User: This site sets two chemical demands at once. Its helices and loops carry several arginines and lysines, which call for negative charge, while prolines, a valine and an isoleucine nearby offer greasy surface that wants to be covered. The target is a CopY family transcriptional regulator from Planctomycetota, perhaps only one domain of it, and the binder is an antibody Fv, with heavy chain HC and light chain LC.
Target sequence: MARKKSSNAKGTLPPAELDVLACIWKQGPTTARQIRQMMLKYRPMAHGSVVTLLTRLEHKNYVTREKGPVGKAFIYKCKDKPEVVHKKLVKDMLTRVFNGNVNAMINTVRSAAR
Starting design: VH: QVQLQQPGTDLVKPGASVKLSCKASGYFFTDYAMHWVKQRPGQGLEWIGNIDVDDGVTNQNEKFKNKATLTVDKSSSTAYMHLSSLTSEDSAVYYCAILQFPEHYWGQGTTLTVSS VL: DIVMTQSQKFMSTSVGDRVSVTCKASQNIGSWLAWYQQKPGQSPKALIYSATNRFSGVPDRFTGSGSGTDFTLTISDVQSEDLTEYFCEQLRNVPLTFGGGTKLEIK

Predicted structure:
Amino acid sequence: MARKKSSNAKGTLPPAELDVLACIWKQGPTTARQIRQMMLKYRPMAHGSVVTLLTRLEHKNYVTREKGPVGKAFIYKCKDKPEVVHKKLVKDMLTRVFNGNVNAMINTVRSAAR
Amino acid sequence: QVQLQQPGTDLVKPGASVKLSCKASGYFFTDYAMHWVKQRPGQGLEWIGNIDVDDGVTNQNEKFKNKATLTVDKSSSTAYMHLSSLTSEDSAVYYCAILQFPEHYWGQGTTLTVSS
Amino acid sequence: DIVMTQSQKFMSTSVGDRVSVTCKASQNIGSWLAWYQQKPGQSPKALIYSATNRFSGVPDRFTGSGSGTDFTLTISDVQSEDLTEYFCEQLRNVPLTFGGGTKLEIK
């Protein structure tokens, strides 16, 4: 069985990029300014830094952007439904941390949520 | 908190001109274009145009090109709309607005009355 | 110019009901549509952007649906404060244009 080429899958999500993407999941289509405002209490950063993270997410095919005929700012939206990315993250943790043991992972989730 | 402050009323005579103001606060004035909208009593809304605060470039509804002139003063964070050759058809509420998804903000409107 | 049509000028409803306000564009505007509420003597209040997304602070009983030319604002569990006027706006092409409005009134 040939190994699947995973190089055309979406890239990894560093914590800052995940925080930005989660803002779009919560708000819906939005601007870099709004994302910066949403993150202010837990990840303050300059506007340009937010734009850099959005550019990385766009290159990794997590988001797209567009401008209306009268708007000044790009509007960013998720390329996939949030559950697609959620499953990827869960599967990566299941594989890497729990060695495929679904019950062990479920028990850990329940304990951590307690 | 974004606020767009407009004078509440203005009374003018036919044939005169008026300059309506919209003072912006609570955001960086250059972040958004400023839009102007007309609403006659009991009627719908009409978009007059917008102005890019950075470079003064406008988009205007063709209906209003010879009626309205849009300007900005960056130093006071204030947008202006000049209305000329006033007639009774110009009696309306005029709003300034920011119309940028996901953020829309409207001023409270200026009620303009053109009366002989 | 893109004409936005709200075919029903008035709609009767009751508190607790579900009501749908429709808006039709004369050409494809994708999702470049907003919904507004306007109470007498007040400025418009933004409800829905990009056809389906609520503005911050808007109750979840307000939902938007549609794309292209046919759009719907649905109000579930109508409250007494919802008995006012609603209109759509397209933001796809200059000039921006508004629907004529739909007034919700008590049945």

Model: Residues are numbered sequentially along each chain. Every structure and every outcome here comes from a model's calculation, and no experiment has checked any of them. In the modelled starting complex, HC D52 and D54 form salt bridges with target K72, HC D31 and E103 do so with target R33, and LC W32 and L96 cover greasy surface.

User: Trial 1 pairs two HC replacements, V53→P in CDR-H2 and Q100→Y in CDR-H3. Is this variant worse at binding than the best design so far, which is still the starting one?

Model: Yes, it is predicted to be worse, so the starting design stays. V53 has no steady contact with the target. Q100 hydrogen-bonds to the backbone of target K72 and A73 and rests against A73. Tyrosine is much bulkier than glutamine, so it may not fit here as the loop stands, but the model gives no reliable placement for either new residue, and the pair can't be separated.

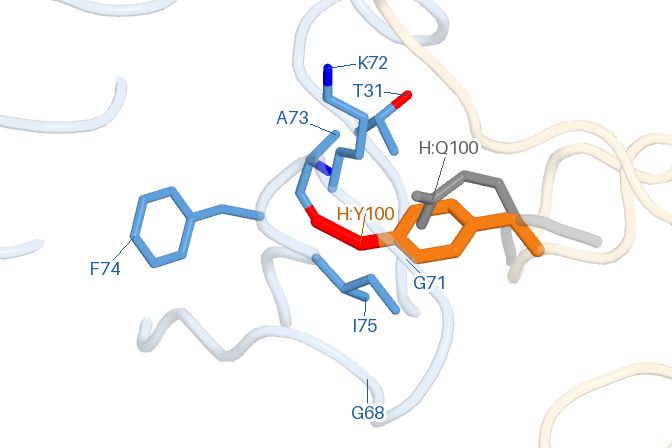
Close-up of HC Q100→Y in trial 1, with the old side chain gray, the new one orange and target residues such as K72 and A73 blue. Dashes in these pictures mark polar contacts in a single prediction; the description keeps to bonds found in a majority of the models.

User: Trial 2 keeps HC Q100→Y as one replacement and adds LC N93→S in CDR-L3. Is binding to the target worse or better?

Model: Far worse, by prediction, and the best design so far is unchanged. Q100's hydrogen bonds to the K72 and A73 backbone are again at stake, whereas N93 only grazes target P69. The size of Y100 may again be a problem, though the new contacts can't be read with confidence and the serine isn't cleared either.

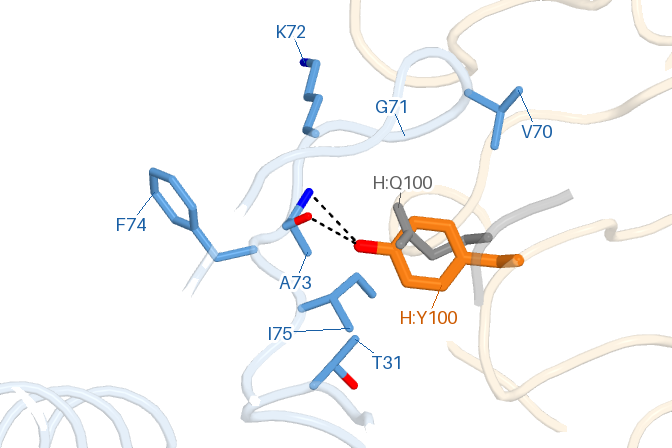
Close-up of HC Q100→Y in trial 2, beside target residues including V70, K72 and A73.

User: Trial 3 combines HC P102→E in CDR-H3 with LC Y49→D, a framework position. Is the variant worse at binding the target than the best design so far?

Model: Yes, it is predicted to be far worse, and it is dropped. P102 lies against target T30. Y49 hydrogen-bonds to target Q27 and to the backbone of Q27 and P29, and its ring covers P29. Aspartate has no ring to cover that proline, which may contribute, but the modelled contacts of both new side chains are unclear.

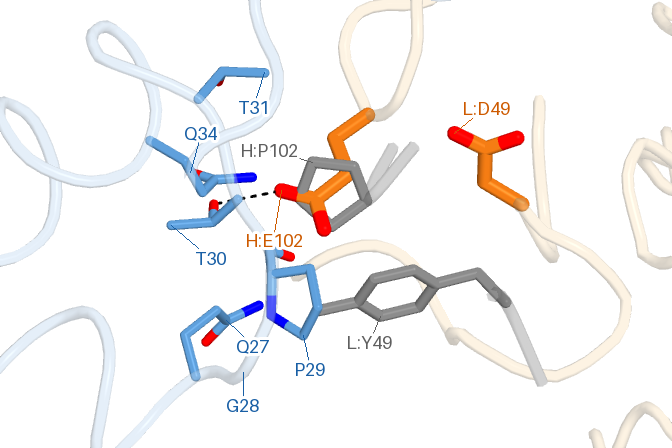
Close-up of HC P102→E and LC Y49→D in trial 3, near target Q27, P29 and T30.

User: Trial 4 changes two neighbours in CDR-L3, LC L91→N and LC R92→M. Would you be able to tell me whether that damages the interface?

Model: Yes, binding likely suffers, and by a large margin, so the starting design remains the best. Both original residues touch target P69 only lightly, and neither replacement is placed reliably. Such slight contacts don't explain so large a predicted loss.

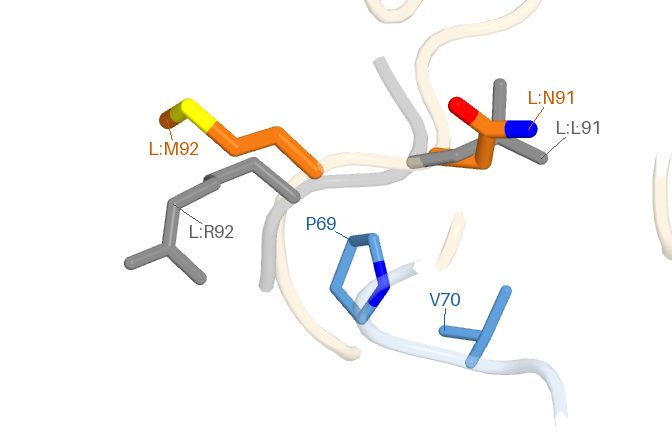
Close-up of LC L91→N and LC R92→M in trial 4, with target P69 and V70.

User: Trial 5 brings HC Q100→Y together with HC P102→L, both in CDR-H3. Is binding to the target tightened or loosened?

Model: Tightened, by the model's reckoning, and both replacements are carried forward. Y100 now hydrogen-bonds to the backbone of target G68 and A73 and lies against G68, V70, G71, A73 and I75. L102 covers Q27, T30, T31 and Q34, where P102 met only T30. The binder also shifts: HC F28 reaches H47, Y32 reaches A73 and F101 reaches P29, while T30's backbone hydrogen bond to K72 and the R33 contacts of D31 and Y32 are lost. The broader greasy contact probably outweighs those losses. Since Y100 also appears in two losing pairs, its value seems to depend on its surroundings.

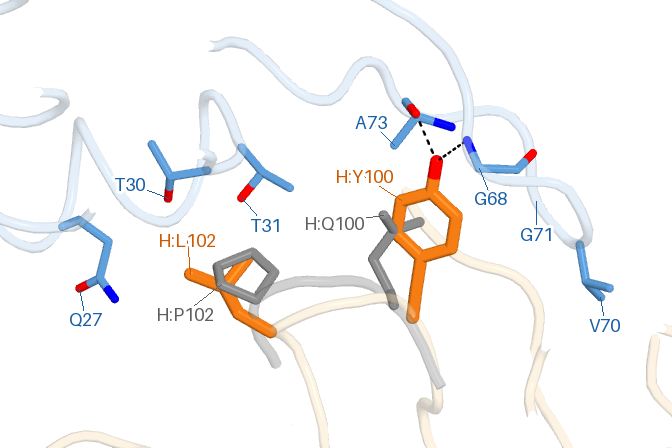
Close-up of HC Q100→Y and HC P102→L in trial 5, against target residues including Q27, T30, V70 and A73.

User: Trial 6 replaces two more CDR-H3 residues, HC E103→P and HC Y105→L. Does binding to the target get worse or better?

Model: Much worse, most likely, so the trial 5 design stays. E103 has a salt bridge with target R33 and a hydrogen bond to T31, and Y105 hydrogen-bonds to R33. Proline and leucine side chains can offer neither charge nor hydrogen bonds, a plausible reason for the loss, though the model is unsure where they sit.

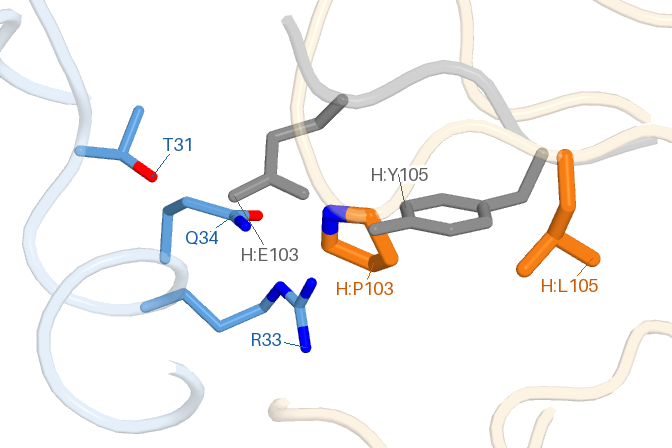
Close-up of HC E103→P and HC Y105→L in trial 6, laid onto the earlier design's pose, near target T31, R33 and Q34.

User: Trial 7 joins HC F28→Q in CDR-H1 to HC Y100→I in CDR-H3. Is it worse at binding than the best design so far?

Model: Yes, far worse according to the prediction, and neither is kept. F28 rests against target H47, and Y100 combines backbone hydrogen bonds with wide contact. Isoleucine is greasy but has no hydroxyl to hydrogen-bond to G68 and A73, which may matter. The share owed to Q28 is unknown, as neither new residue is confidently placed.

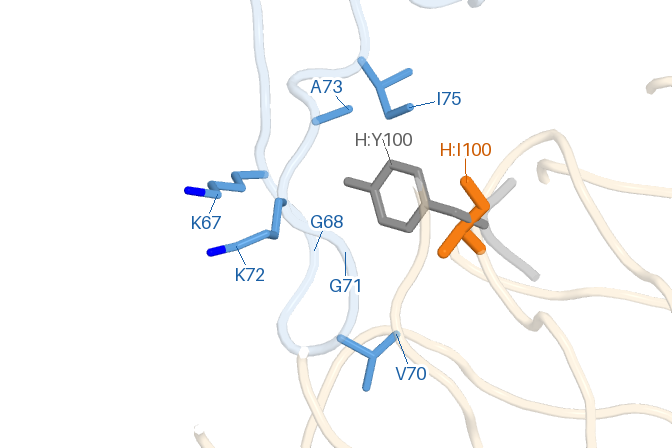
Close-up of HC Y100→I in trial 7, among target residues such as G68, V70, A73 and I75.

User: Trial 8 makes two CDR-H1 replacements, HC Y27→E and HC F29→L. Is binding worse or better with them?

Model: Better, the model predicts, and both become part of the best design so far. Y27 lies against target R33, while E27 forms salt bridges with R33 and R36. F29 has no steady contact, and L29 only brushes R33. HC D52 loses its packing against K72. Negative charge facing two arginines is the likeliest gain, though L29's part isn't isolated.

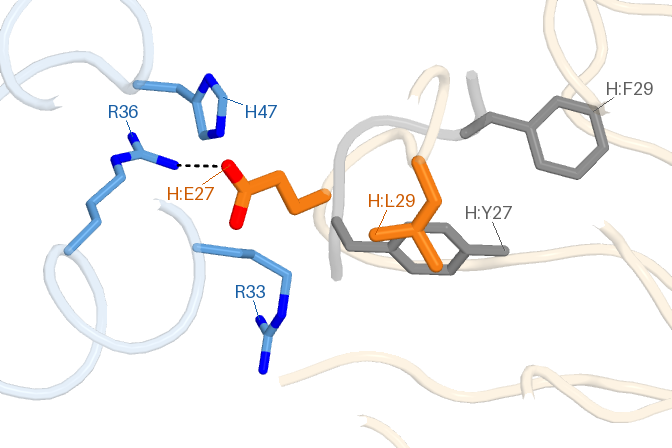
Close-up of HC Y27→E and HC F29→L in trial 8, with target R33, R36 and H47.

User: Trial 9 tries HC L99→N in CDR-H3 with LC N93→S in CDR-L3. Is this variant worse at binding the target than the best design so far?

Model: No, the two are predicted to be about equal, so the best design stays as it is. Position 99 has no steady target contact before or after, and position 93 touches V70 lightly both times. Unchanged contacts fit an unchanged result.

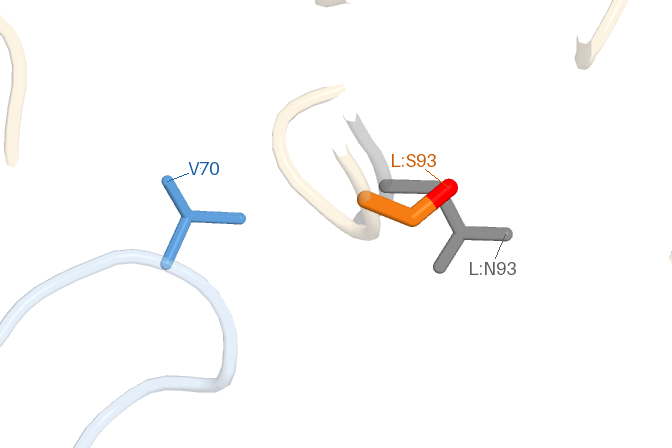
Close-up of LC N93→S in trial 9, beside target V70.

User: Trial 10 turns to the light chain, with W32→F in CDR-L1 and R92→Y in CDR-L3. Does this pair damage the interface?

Model: Yes, binding likely suffers badly, and the pair is rejected. W32 covers target G68, P69 and I75, whereas F32 keeps only P69. Position 92 rests against P69 with either residue. The smaller phenylalanine ring probably covers too little, although Y92 can't be ruled out as a cause.

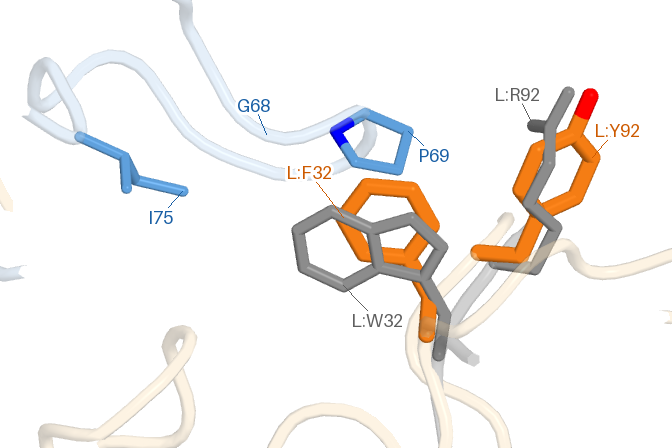
Close-up of LC W32→F and LC R92→Y in trial 10, with target G68, P69 and I75.

User: Trial 11 puts HC D31→W in CDR-H1 alongside HC Y100→Q in CDR-H3. Is binding tightened or loosened?

Model: Loosened, and strongly, by the look of the prediction; the best design so far holds. D31 now sits against target A73, and Y100 spans G68 to I75. Glutamine is polar but lacks the ring that covers this greasy stretch, a possible cause. The bulky W31 may also hurt, and neither placement is dependable.

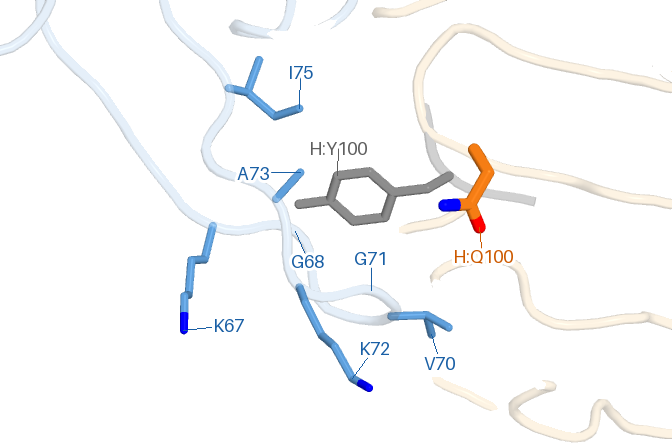
Close-up of HC Y100→Q in trial 11, among target residues including V70, K72 and I75.

User: Trial 12 replaces HC D54→Y in CDR-H2 and HC F101→V in CDR-H3. Can you tell me whether binding gets worse or better?

Model: Far worse, most likely, so nothing carries over. D54 has a salt bridge with target K72, and F101 covers P29 and I75. Tyrosine carries no negative charge to meet the lysine, which may explain part of the loss; the smaller valine may add to it. The model can't settle their new contacts.

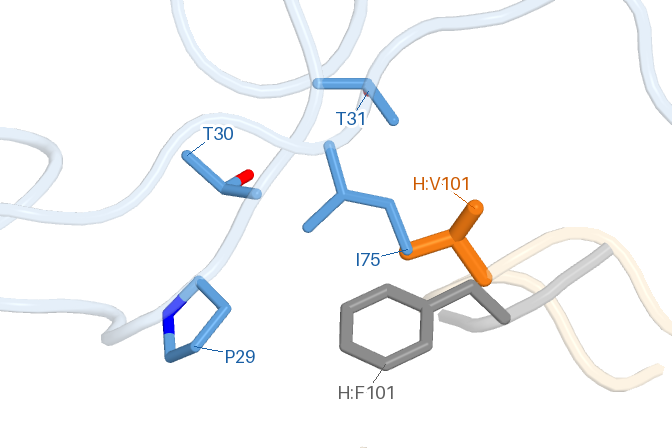
Close-up of HC F101→V in trial 12, near target P29 and I75.

User: Trial 13 alters neighbouring CDR-H3 residues, HC Y100→K and HC F101→S. Is the variant worse at binding than the best design so far?

Model: Yes, predicted far worse, and it is set aside. Y100 and F101 together cover much of the greasy surface, from target P29 to V70 and I75. Lysine and serine both lack an aromatic ring, so that cover probably shrinks, but the modelled positions are uncertain and the two effects can't be told apart.

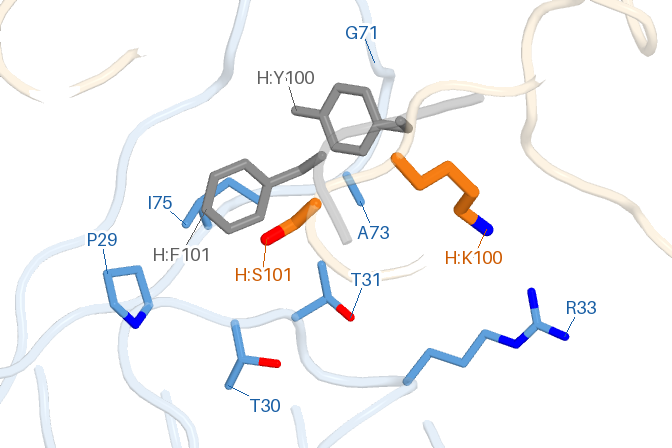
Close-up of HC Y100→K and HC F101→S in trial 13, with target P29, A73 and I75 among those drawn.

User: Trial 14 pairs HC D31→F in CDR-H1 with HC E103→D in CDR-H3. Is binding to the target worse or better?

Model: Much worse, as computed, and the best design is retained. E103 has a salt bridge with target R33 and hydrogen bonds to T31 and Q34, while D31 rests against A73. Aspartate keeps the charge but is shorter, so it may reach less well. F31 could equally be responsible, and neither residue's new contacts are clear.

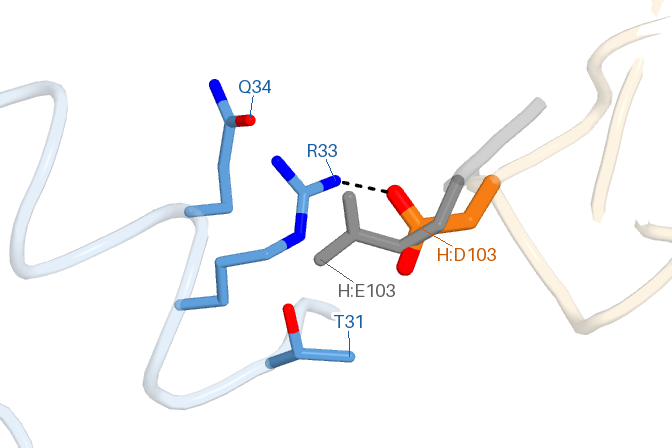
Close-up of HC E103→D in trial 14, facing target T31, R33 and Q34.

User: Trial 15 combines HC D31→S in CDR-H1 with HC F101→E in CDR-H3. Is this one worse at binding the target than the best design so far?

Model: Yes, it is predicted to be far worse and goes no further. F101 lies against target P29 and I75, and D31 against A73. A charged glutamate suits that greasy pocket poorly, a likely but unproven reason, since S31 changes too and the model places neither with confidence.

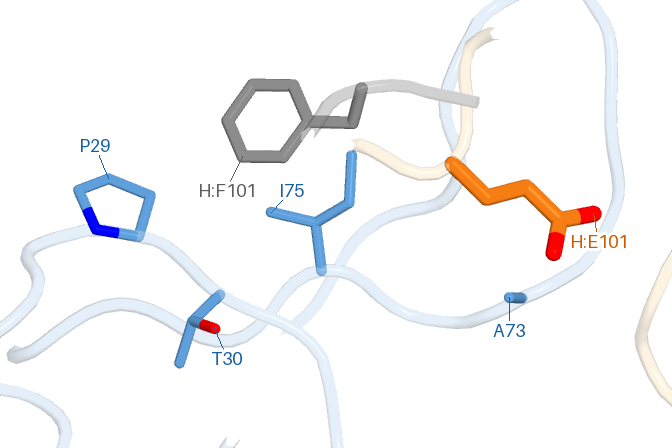
Close-up of HC F101→E in trial 15, laid onto the earlier design's pose, with target P29 and I75.

User: Trial 16 makes two CDR-H2 replacements, HC V53→P and HC V57→G. Would they damage the interface?

Model: No, binding likely benefits, and both are carried forward. Neither position has a steady target contact before or after, and the one listed change is a loss: HC E103 no longer lies against R33. The contacts therefore don't explain the predicted gain, and nothing shows which replacement supplies it.

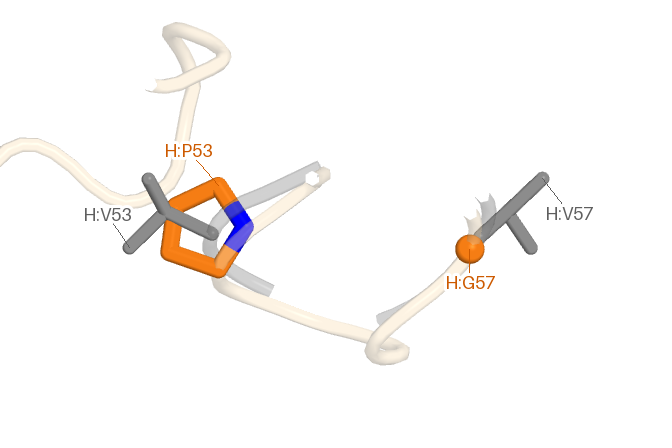
Close-up of HC V53→P and HC V57→G in trial 16, where no target residue is close enough to be drawn.

User: Which design is the overall best, then?

Model: The trial 16 design, predicted to bind far better than the starting one. It carries HC Y27→E, F29→L, V53→P, V57→G, Q100→Y and P102→L, and the light chain is unchanged.
Final design: VH: QVQLQQPGTDLVKPGASVKLSCKASGEFLTDYAMHWVKQRPGQGLEWIGNIDPDDGGTNQNEKFKNKATLTVDKSSSTAYMHLSSLTSEDSAVYYCAILYFLEHYWGQGTTLTVSS VL: DIVMTQSQKFMSTSVGDRVSVTCKASQNIGSWLAWYQQKPGQSPKALIYSATNRFSGVPDRFTGSGSGTDFTLTISDVQSEDLTEYFCEQLRNVPLTFGGGTKLEIK

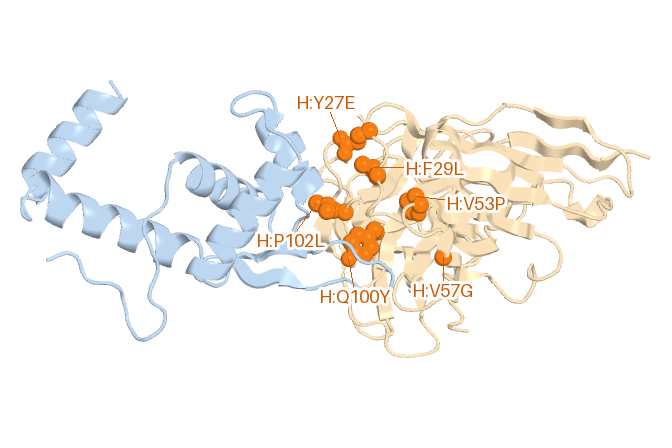
The whole final complex, with the target pale blue, the binder pale orange and the side chains that differ from the start shown as orange spheres.

User: What does this target want from a binder?

Model: The predictions favor negative charge against the basic residues. HC E27 and E103 face target R33, and HC D52 and D54 face K72. Losing the charge at 54 or 103, or shortening E103, appears only in losing pairs, so the advice to keep them is reasonable but not isolated. HC Y105 adds a hydrogen bond to R33.

They also favor broad, greasy side chains in the middle. At HC 100, tyrosine does well beside L102, while isoleucine, glutamine and lysine all appear in far weaker pairs; yet tyrosine also loses in two pairs without L102. HC F101 seems best left aromatic, since valine, serine and glutamate all accompany large losses. On the light chain, W32 covers G68, P69 and I75, Y49 meets Q27, and V94 and L96 rest against V70, though those last two are never varied.

HC D31 is best left alone, as tryptophan, phenylalanine and serine there all come with large losses, each beside another risky change. What to avoid, then, is trimming the central aromatics, putting charge into the greasy patch, or removing acids that face arginine and lysine. HC 53 and 57 are a reminder that positions without target contact can still matter, for reasons the contacts leave open.